The target was a YlbF family regulator from Latilactobacillus fuchuensis, or possibly one domain of it. Its binding site lay on helices, where polar and charged side chains mixed with nonpolar ones.

The target sequence: MTEEKMLALEPAIVAELDRLTTLIQANQTVQRFQAIEQTVKQHPEIAQLQTDIEAAQKEAVQAVHYNKPNAARVDNQVADQLNQQLADNPLVQEYRAALYEANATLEYMTTYLQSQIDGLDE

The starting binder, a nanobody: QVQLQESGGGLVQAGGSLRLSCTASGRTSSIEAMGWFRQAPGKDREFVAAINWRDGSTDNAGSVKGRFTISRDNAKNTVYLQMNSLKPEDTAVYYCAAGGFPNLRSTLMVDYWGQGTQVTVSS

Predicted starting complex, target first:
């Protein structure tokens, strides 16, 4: 069987292969995110940053309630600095990118599969 | 610096409705998405719904899809969560969230948190 005979495959078969390839890569994208998510969960410095950010934001709210606007400003500045440290963390950057890709891929797969189900019910 | 202020929580009977509001103040130009998370006692904080600040597209968790609707008023820097057909399992503290990333599916996407508002759904 020559490569030229394989290249002469009917276009409908080629289209099905392209769709299968897309679904397989979408699963790999989800698997990549799951692996990154597990790695993030094992990094205590990321969890500590999140805890410190929330604590600083809570302190800012309390400072406003007690009419201490200078303390509130300082607490908000601390929270902003910690958010920047989180955003600059390479693993967090990878996590955020991977989550975005996984969500987009899952939305595509769900829509595609629903359209195939609707077509079968005709 | 962004501050988030929630309102609208409370006690409601199962099957009832509530509307939560969250207003952002401060340097809001950095916000790309706003939305809601919730945390029931003893559980992790979980995503509820978000709205993309630029194009208005919405994202809802599967557990609330069809029952909760997120919307926005850009002139007031405010997002709303309309909660219909409430169930006892919707009982939680609801947190307004905002971030500089176009979606808020994870707490790692959140830059700013509100103080939380309690929603209690009785049977």
């Amino acid at each position: 069987m020559t490569e030229e005979k394989m290249l002469a495959l009917e276009p409908a078969i080629v289209a099905e292969l392209d769709r299968l390839t897309t679904l397989i890569q979408a699963n790999q994208t989800v698997q990549r995110f799951q692996a990154i998510e597990q790695t993030v969960k094992q990094h205590p410095e990321i969890a500590q940053l999140q805890t410190d950010i929330e604590a600083a934001q809570k302190e800012a709210v309390q400072a406003v309630h007690y009419n201490k606007p200078n303390a509130a400003r300082v607490d908000n500045q601390v929270a902003d600095q910690l958010n920047q440290q989180l955003a600059d963390n390479p693993l967090v950057q990878e996590y955020r990118a991977a989550l975005y890709e996984a969500n987009a891929t899952l939305e595509y797969m769900t829509t595609y599969l629903q359209s195939q189900i609707d077509g079968l019910d005709e | 610096q962004v501050q988030l202020q929630e309102s609208g929580g409370g006690l409601v009977q199962a099957g009832g409705s509530l509307r939560l509001s969250c207003t952002a103040s401060g340097r809001t130009s950095s916000i790309e998405a706003m939305g809601w998370f919730r945390q029931a006692p003893g559980k992790d904080r979980e995503f509820v719904a978000a709205i993309n600040w630029r194009d208005g597209s919405t994202d809802n968790a599967g557990s609330v899809k069809g029952r909760f609707t997120i919307s926005r008023d850009n002139a007031k820097n405010t997002v709303y969560l309309q909660m219909n057909s409430l169930k006892p399992e919707d009982t939680a503290v609801y947190y307004c969230a905002a971030g500089g990333f176009p979606n808020l599916r994870s707490t790692l996407m959140v830059d700013y948190w509100g103080q939380g508002t309690q929603v209690t759904v009785s049977s």

We number residues sequentially along each chain, without an antibody scheme. However plausible they sound, all the structures and binding effects here were computed, never measured.

The binder made most of its contacts through its CDR3 loop. Each variant was built from, and compared with, the best design so far, which we call the parent sequence.

## Variant 1

We begin in CDR3 with Ser106Asn/Asp111Ser. Ser106 hydrogen-bonded to and packed against the target's Tyr95. Asp111 formed a salt bridge with target Arg96 and backbone hydrogen bonds with Gln57 and Asn83.

The pair was predicted to be very unfavorable for binding. No reliable pose emerged, so the new contacts were unknown. Asparagine may have been too large beside Tyr95, but either substitution could have been responsible.

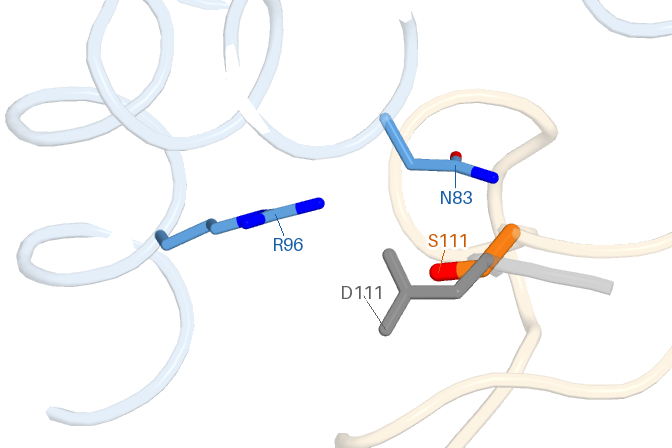
Asp111Ser near target Asn83 and Arg96, with the old side chain in gray, the new one in orange and target residues in blue. The close-ups each come from a single predicted structure, whose polar contacts are dashed; only those that persist from model to model count as bonds in the text.

## Variant 2

Next came Phe101Asp/Met109Leu. Both original side chains rested against the target's Arg96, and Met109 also reached its Leu99.

This variant was expected to bind less tightly than the parent sequence, and it could not be placed with confidence. An aspartate near an arginine sounds attractive, but it offers far less packing surface than phenylalanine. Branched leucine may also have fitted poorly where flexible methionine lay.

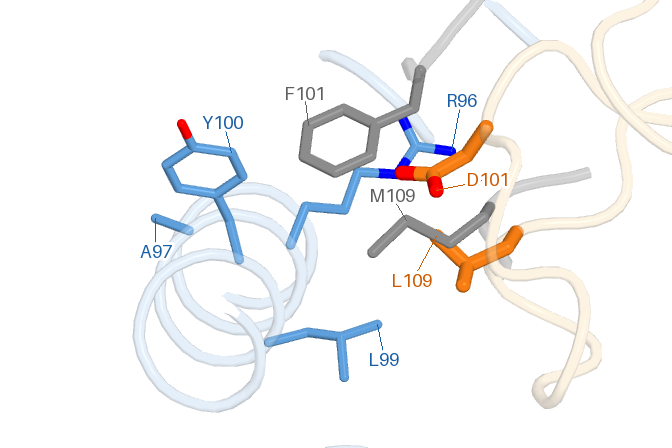
Met109Leu and Phe101Asp beside target Arg96, Leu99 and Tyr100.

## Variant 3

Asp111Leu/Tyr112Thr replaced the aspartate that paired with target Arg96, along with a tyrosine that only grazed target Gln57 and Asp80.

Against the parent sequence, it roughly tied on predicted affinity, and was not kept. Leu111 preserved the backbone hydrogen bonds to target Gln57 and Asn83 and packed on Asn83, while Thr112 brushed Gln57. The salt bridge was apparently dispensable, or the new packing made up for it.

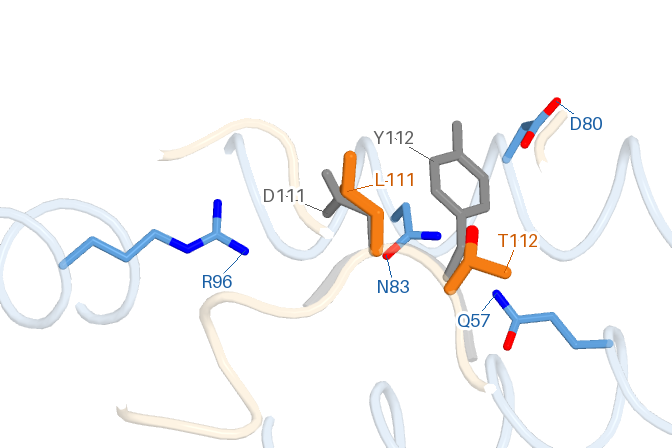
Asp111Leu and Tyr112Thr with target Gln57, Asp80, Asn83 and Arg96.

## Variant 4

In Asn103Trp/Met109Glu, the binder's Asn103 had made only glancing contact with the target's Leu99, Tyr100 and its own Asn103. Met109 had lain against target Arg96 and Leu99.

The computed effect on binding was strongly unfavorable, with no trustworthy pose. Putting a charge against a leucine was a plausible cost, although the bulky tryptophan could also have contributed.

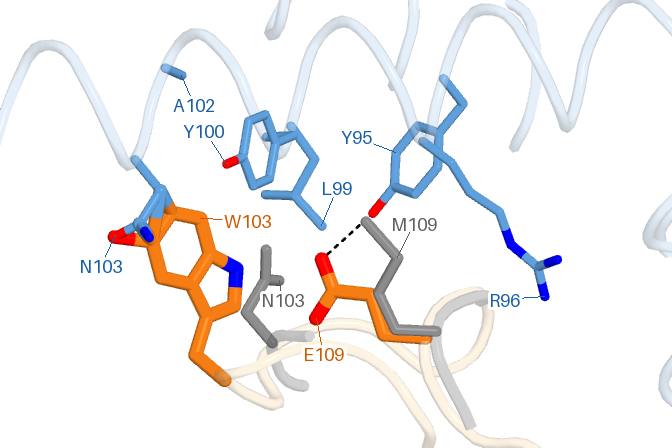
Asn103Trp and Met109Glu near target Arg96, Leu99, Tyr100 and Asn103.

## Variant 5

Then we had Arg105Phe/Leu108Asn. Arg105 hardly met target Leu99 and Asn103. Leu108 nestled among target Gln50, Leu86 and Tyr95, with a backbone hydrogen bond to Arg96.

The variant was predicted to bind far less tightly than the parent sequence, and its position on the target was uncertain. A polar amide in that largely nonpolar pocket seemed the likelier culprit.

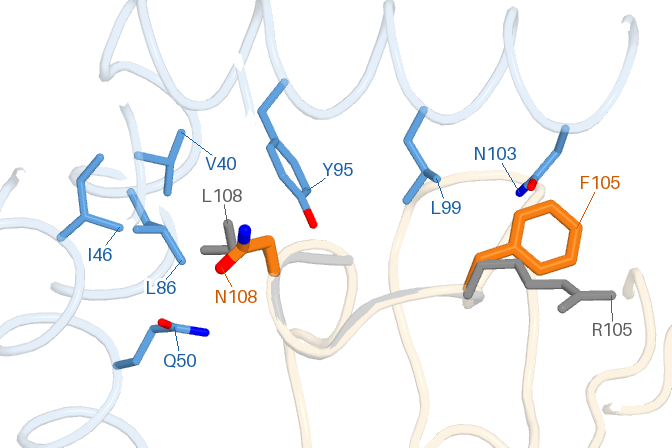
Leu108Asn and Arg105Phe laid onto the parent's pose, with target Gln50, Leu86, Tyr95 and Leu99.

## Variant 6

Ser106Pro/Met109Leu changed the serine bonded to target Tyr95 and the methionine spanning target Arg96 and Leu99.

Against the parent sequence, it lost heavily on modelled affinity and yielded no dependable complex. Proline has no hydroxyl and restricts the backbone, either of which might have disturbed the Tyr95 contact. Its effect could not be separated from that of the leucine.

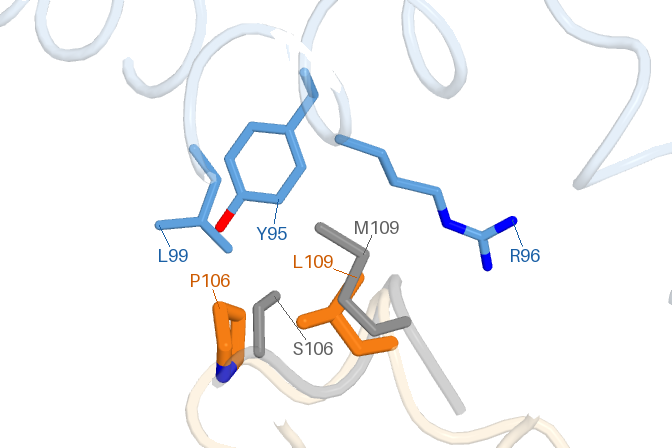
Met109Leu and Ser106Pro beside target Tyr95, Arg96 and Leu99.

## Variant 7

Phe101Asp/Leu108Val altered the ring lying on target Arg96 and the leucine seated among target Gln50, Leu86 and Tyr95.

This combination was computed to be highly unfavorable for binding, again without a convincing pose. Valine is nonpolar but shorter, so it may have left the pocket underfilled. The aspartate, which had appeared in an earlier setback, was also suspect.

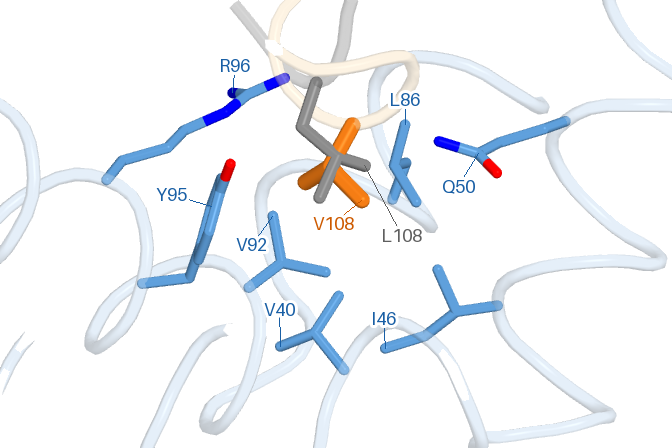
Leu108Val among target Ile46, Gln50, Leu86 and Tyr95.

## Variant 8

With Phe101Arg/Asn103Tyr, the binder gave up the phenylalanine on target Arg96 and the asparagine that skimmed target Leu99, Tyr100 and Asn103.

The variant was predicted to bind more tightly, and became the parent sequence. Tyr103 packed against the target's Leu99 and Asn103, while Arg101 sat close to the like-charged Arg96. The added packing may have outweighed any repulsion, though neither substitution was tested alone.

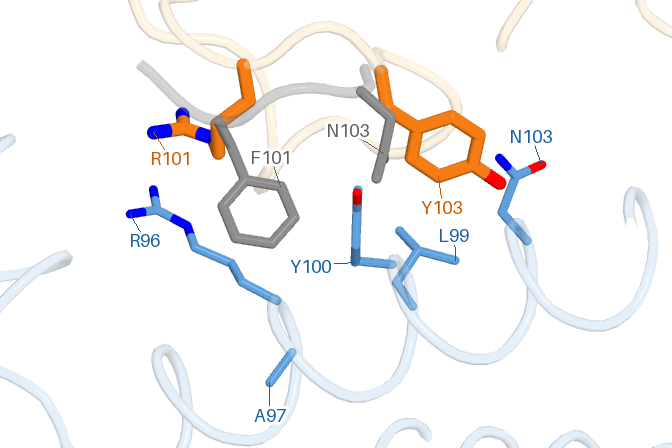
Asn103Tyr and Phe101Arg facing target Arg96, Leu99, Tyr100 and Asn103.

## Variant 9

Tyr103Val/Arg105Pro replaced that new tyrosine, which lay on target Leu99 and Asn103, and an arginine that now had no consistent target contact.

Against the parent sequence, it won on predicted affinity, so both substitutions were carried forward. Val103 packed on target Tyr100 and Pro105 on target Leu99. Compact nonpolar side chains plausibly suited this patch, and proline may have steadied the loop.

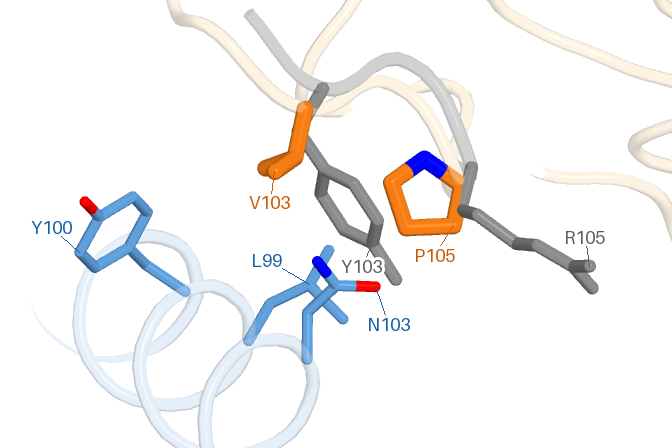
Tyr103Val and Arg105Pro against target Leu99, Tyr100 and Asn103.

## Variant 10

Ser106Asn/Met109Leu brought together substitutions we have already met, at the serine on target Tyr95 and the methionine beside target Arg96 and Leu99.

The modelled result was very unfavorable for binding, and no pose could be trusted. The changes elsewhere in the loop had evidently not made room for this pair, but the blame remained undivided.

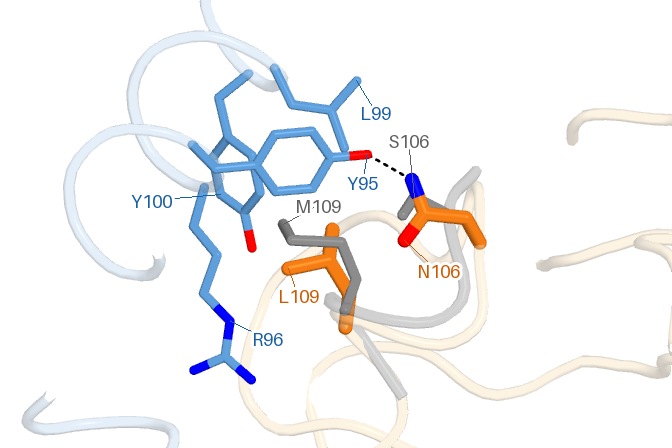
Met109Leu and Ser106Asn near target Tyr95, Arg96, Leu99 and Tyr100.

## Variant 11

Val103Leu/Pro105Phe enlarged the valine touching target Tyr100 and the proline touching target Leu99.

This variant was expected to bind more tightly, and it took over as the parent sequence. Curiously, Leu103 made no lasting contact and Phe105 only brushed the target's Asn103. Instead, the binder's unchanged Leu104 gained packing on target Leu99 and Tyr100, suggesting that the benefit came through a shift in the loop. In CDR2, the binder's Asp59 also came near the like-charged target Glu107.

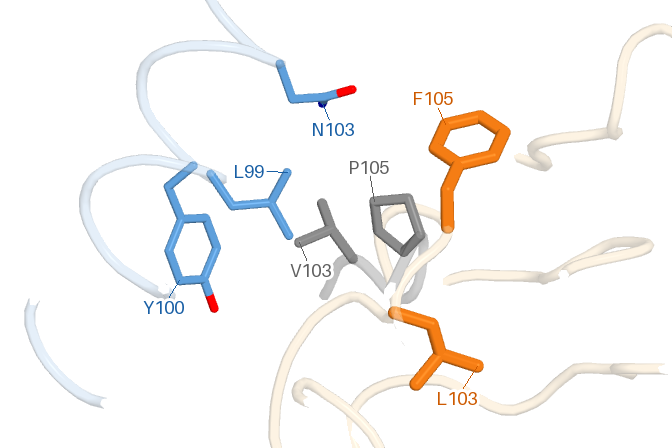
Pro105Phe and Val103Leu beside target Leu99, Tyr100 and Asn103.

## Variant 12

Next was Pro102His/Leu108Gly. Pro102 rested on target Tyr100, and Leu108 now packed against target Ile46 as well as Gln50, Leu86 and Tyr95.

Against the parent sequence, it lost badly on computed affinity, leaving no credible pose. Glycine would have emptied the pocket and loosened the backbone, consistent with the earlier variants at 108. Losing the proline may have added to the cost.

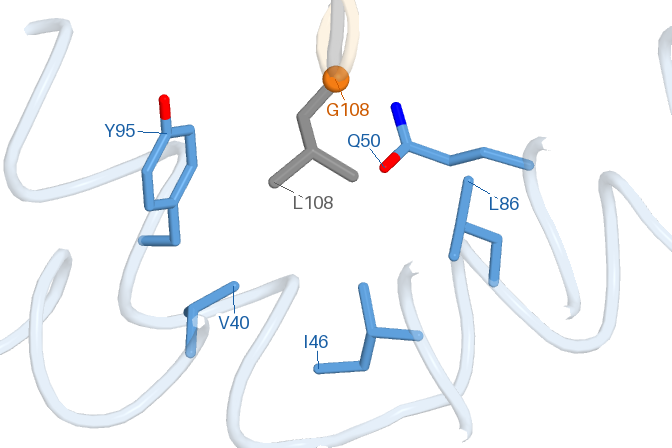
Leu108Gly laid onto the parent's pose, among target Ile46, Gln50, Leu86 and Tyr95.

## Variant 13

In Arg101Tyr/Met109Leu, the outgoing arginine packed on target Arg96 despite their shared charge. Met109 by now covered target Arg96, Leu99 and Tyr100.

The pair was predicted to be deeply unfavorable for binding, with no settled placement. Removing the like charge brought no rescue. Every variant containing Met109Leu had fallen behind, which pointed toward a need for methionine's shape without isolating it.

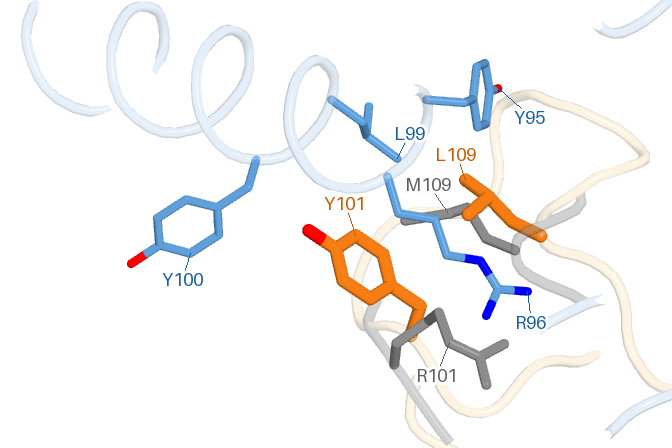
Met109Leu and Arg101Tyr with target Tyr95, Arg96, Leu99 and Tyr100.

## Variant 14

Pro102Trp/Asp111His replaced the proline on target Tyr100 and the aspartate, which now held only its backbone hydrogen bonds to target Gln57 and Asn83.

The variant was modelled as binding much less tightly than the parent sequence. Yet Trp102 packed on target Leu99, Tyr100, Asn103 and Glu107, and His111 hydrogen-bonded to and packed on target Arg96. The binder's Arg101 left Arg96 for a salt bridge with Glu107.

These attractive contacts did not explain the loss. Position 111 no longer made its backbone bonds, however, so the loop may have been pulled from a better arrangement.

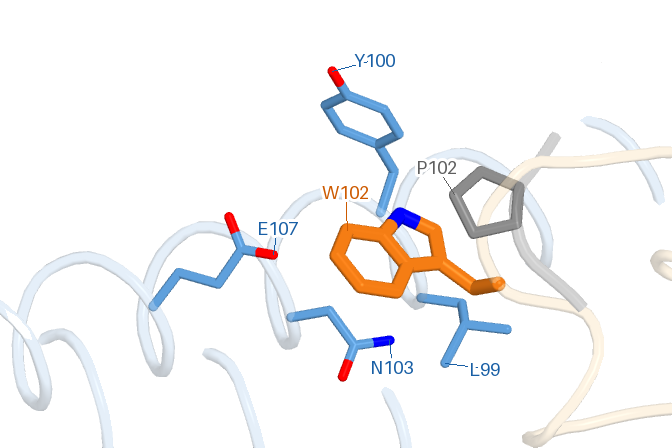
Pro102Trp with the parent binder laid onto the new pose, near target Leu99, Tyr100, Asn103 and Glu107.

## Variant 15

Leu104Asn/Val110Ser made nonpolar positions polar. Leu104 lay across target Leu99, Tyr100 and Asn103, whereas Val110 scarcely reached target Asn83.

Against the parent sequence, it lost by a wide margin on predicted affinity, and its pose was unresolved. Asparagine probably covered the nonpolar patch poorly, though Val110 might also have supported the loop.

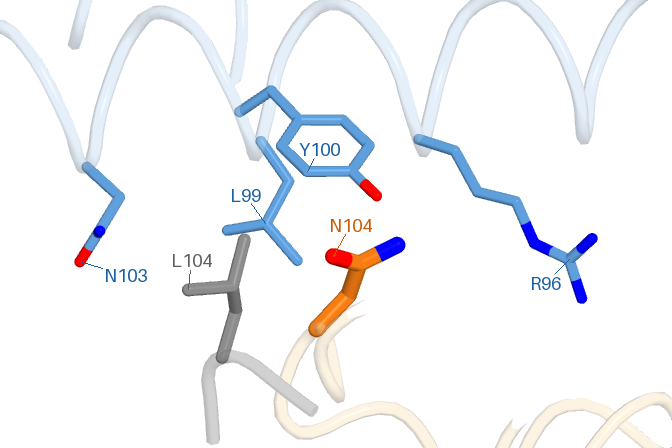
Leu104Asn laid onto the parent's pose, beside target Leu99, Tyr100 and Asn103.

## Variant 16

Leu104Ala/Tyr112Ile shortened that same leucine on target Leu99, Tyr100 and Asn103, and replaced the tyrosine at the fringe of target Gln57 and Asp80.

This was computed to be very unfavorable for binding. Ala104 only grazed target Leu99, and Ile112 only grazed Gln57. The binder's Pro102 gained packing on target Leu99 and Asn103, but its Arg101 lost Arg96 and its Met109 lost Tyr100. Since position 112 had tolerated change before, the missing leucine was the likelier cause.

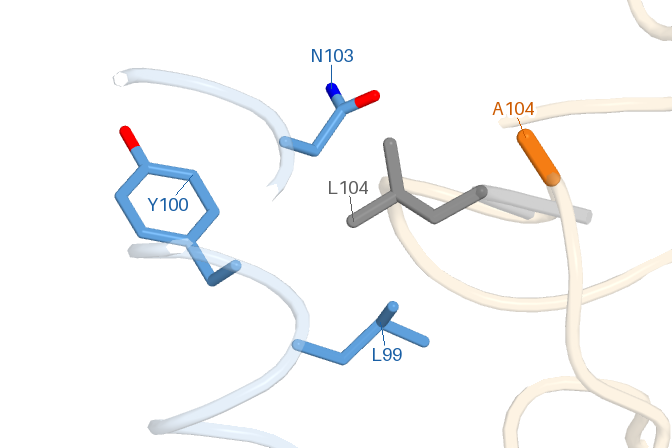
Leu104Ala facing target Leu99, Tyr100 and Asn103.

## The overall best design

The best design was variant 11, which differed from the start by Phe101Arg/Asn103Leu/Arg105Phe. It was predicted to bind far better than the starting nanobody, with a confidently modelled interface.

Its sequence: QVQLQESGGGLVQAGGSLRLSCTASGRTSSIEAMGWFRQAPGKDREFVAAINWRDGSTDNAGSVKGRFTISRDNAKNTVYLQMNSLKPEDTAVYYCAAGGRPLLFSTLMVDYWGQGTQVTVSS

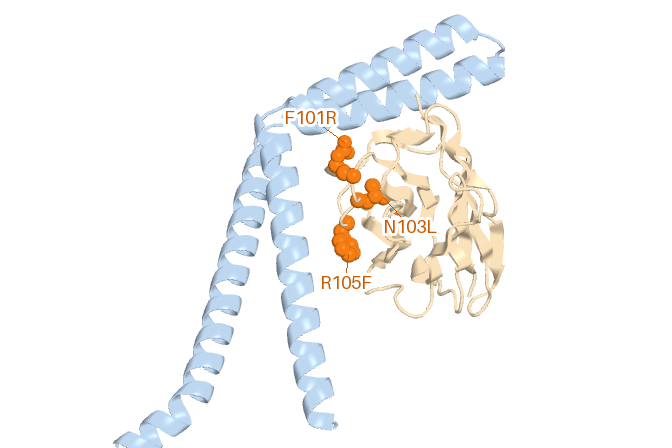
The final complex, with the target in pale blue, the binder in pale orange and side chains that differ from the start as orange spheres.

So what did this target want? The predictions favored a leucine at binder position 108, filling the pocket of target Ile46, Gln50, Leu86 and Tyr95, and another at 104, covering target Leu99 and Tyr100. They favored a small hydroxyl side chain at 106 against Tyr95, flexible methionine at 109 across Arg96, Leu99 and Tyr100, and proline at 102 on Tyr100. Because substitutions came in pairs, each preference remained an inference.

Around that core, the binder's Thr107 hydrogen-bonded to target Gln50, its framework Arg45 paired with target Glu54, and position 111 made backbone bonds that did not require aspartate. Positions 103 and 105 offered room to explore, with nonpolar residues favored, and arginine was accepted at 101.

The predictions argued against shrinking either key leucine or making it polar, against replacing Ser106 or Met109, and against judging a design by charge pairing or added contacts alone.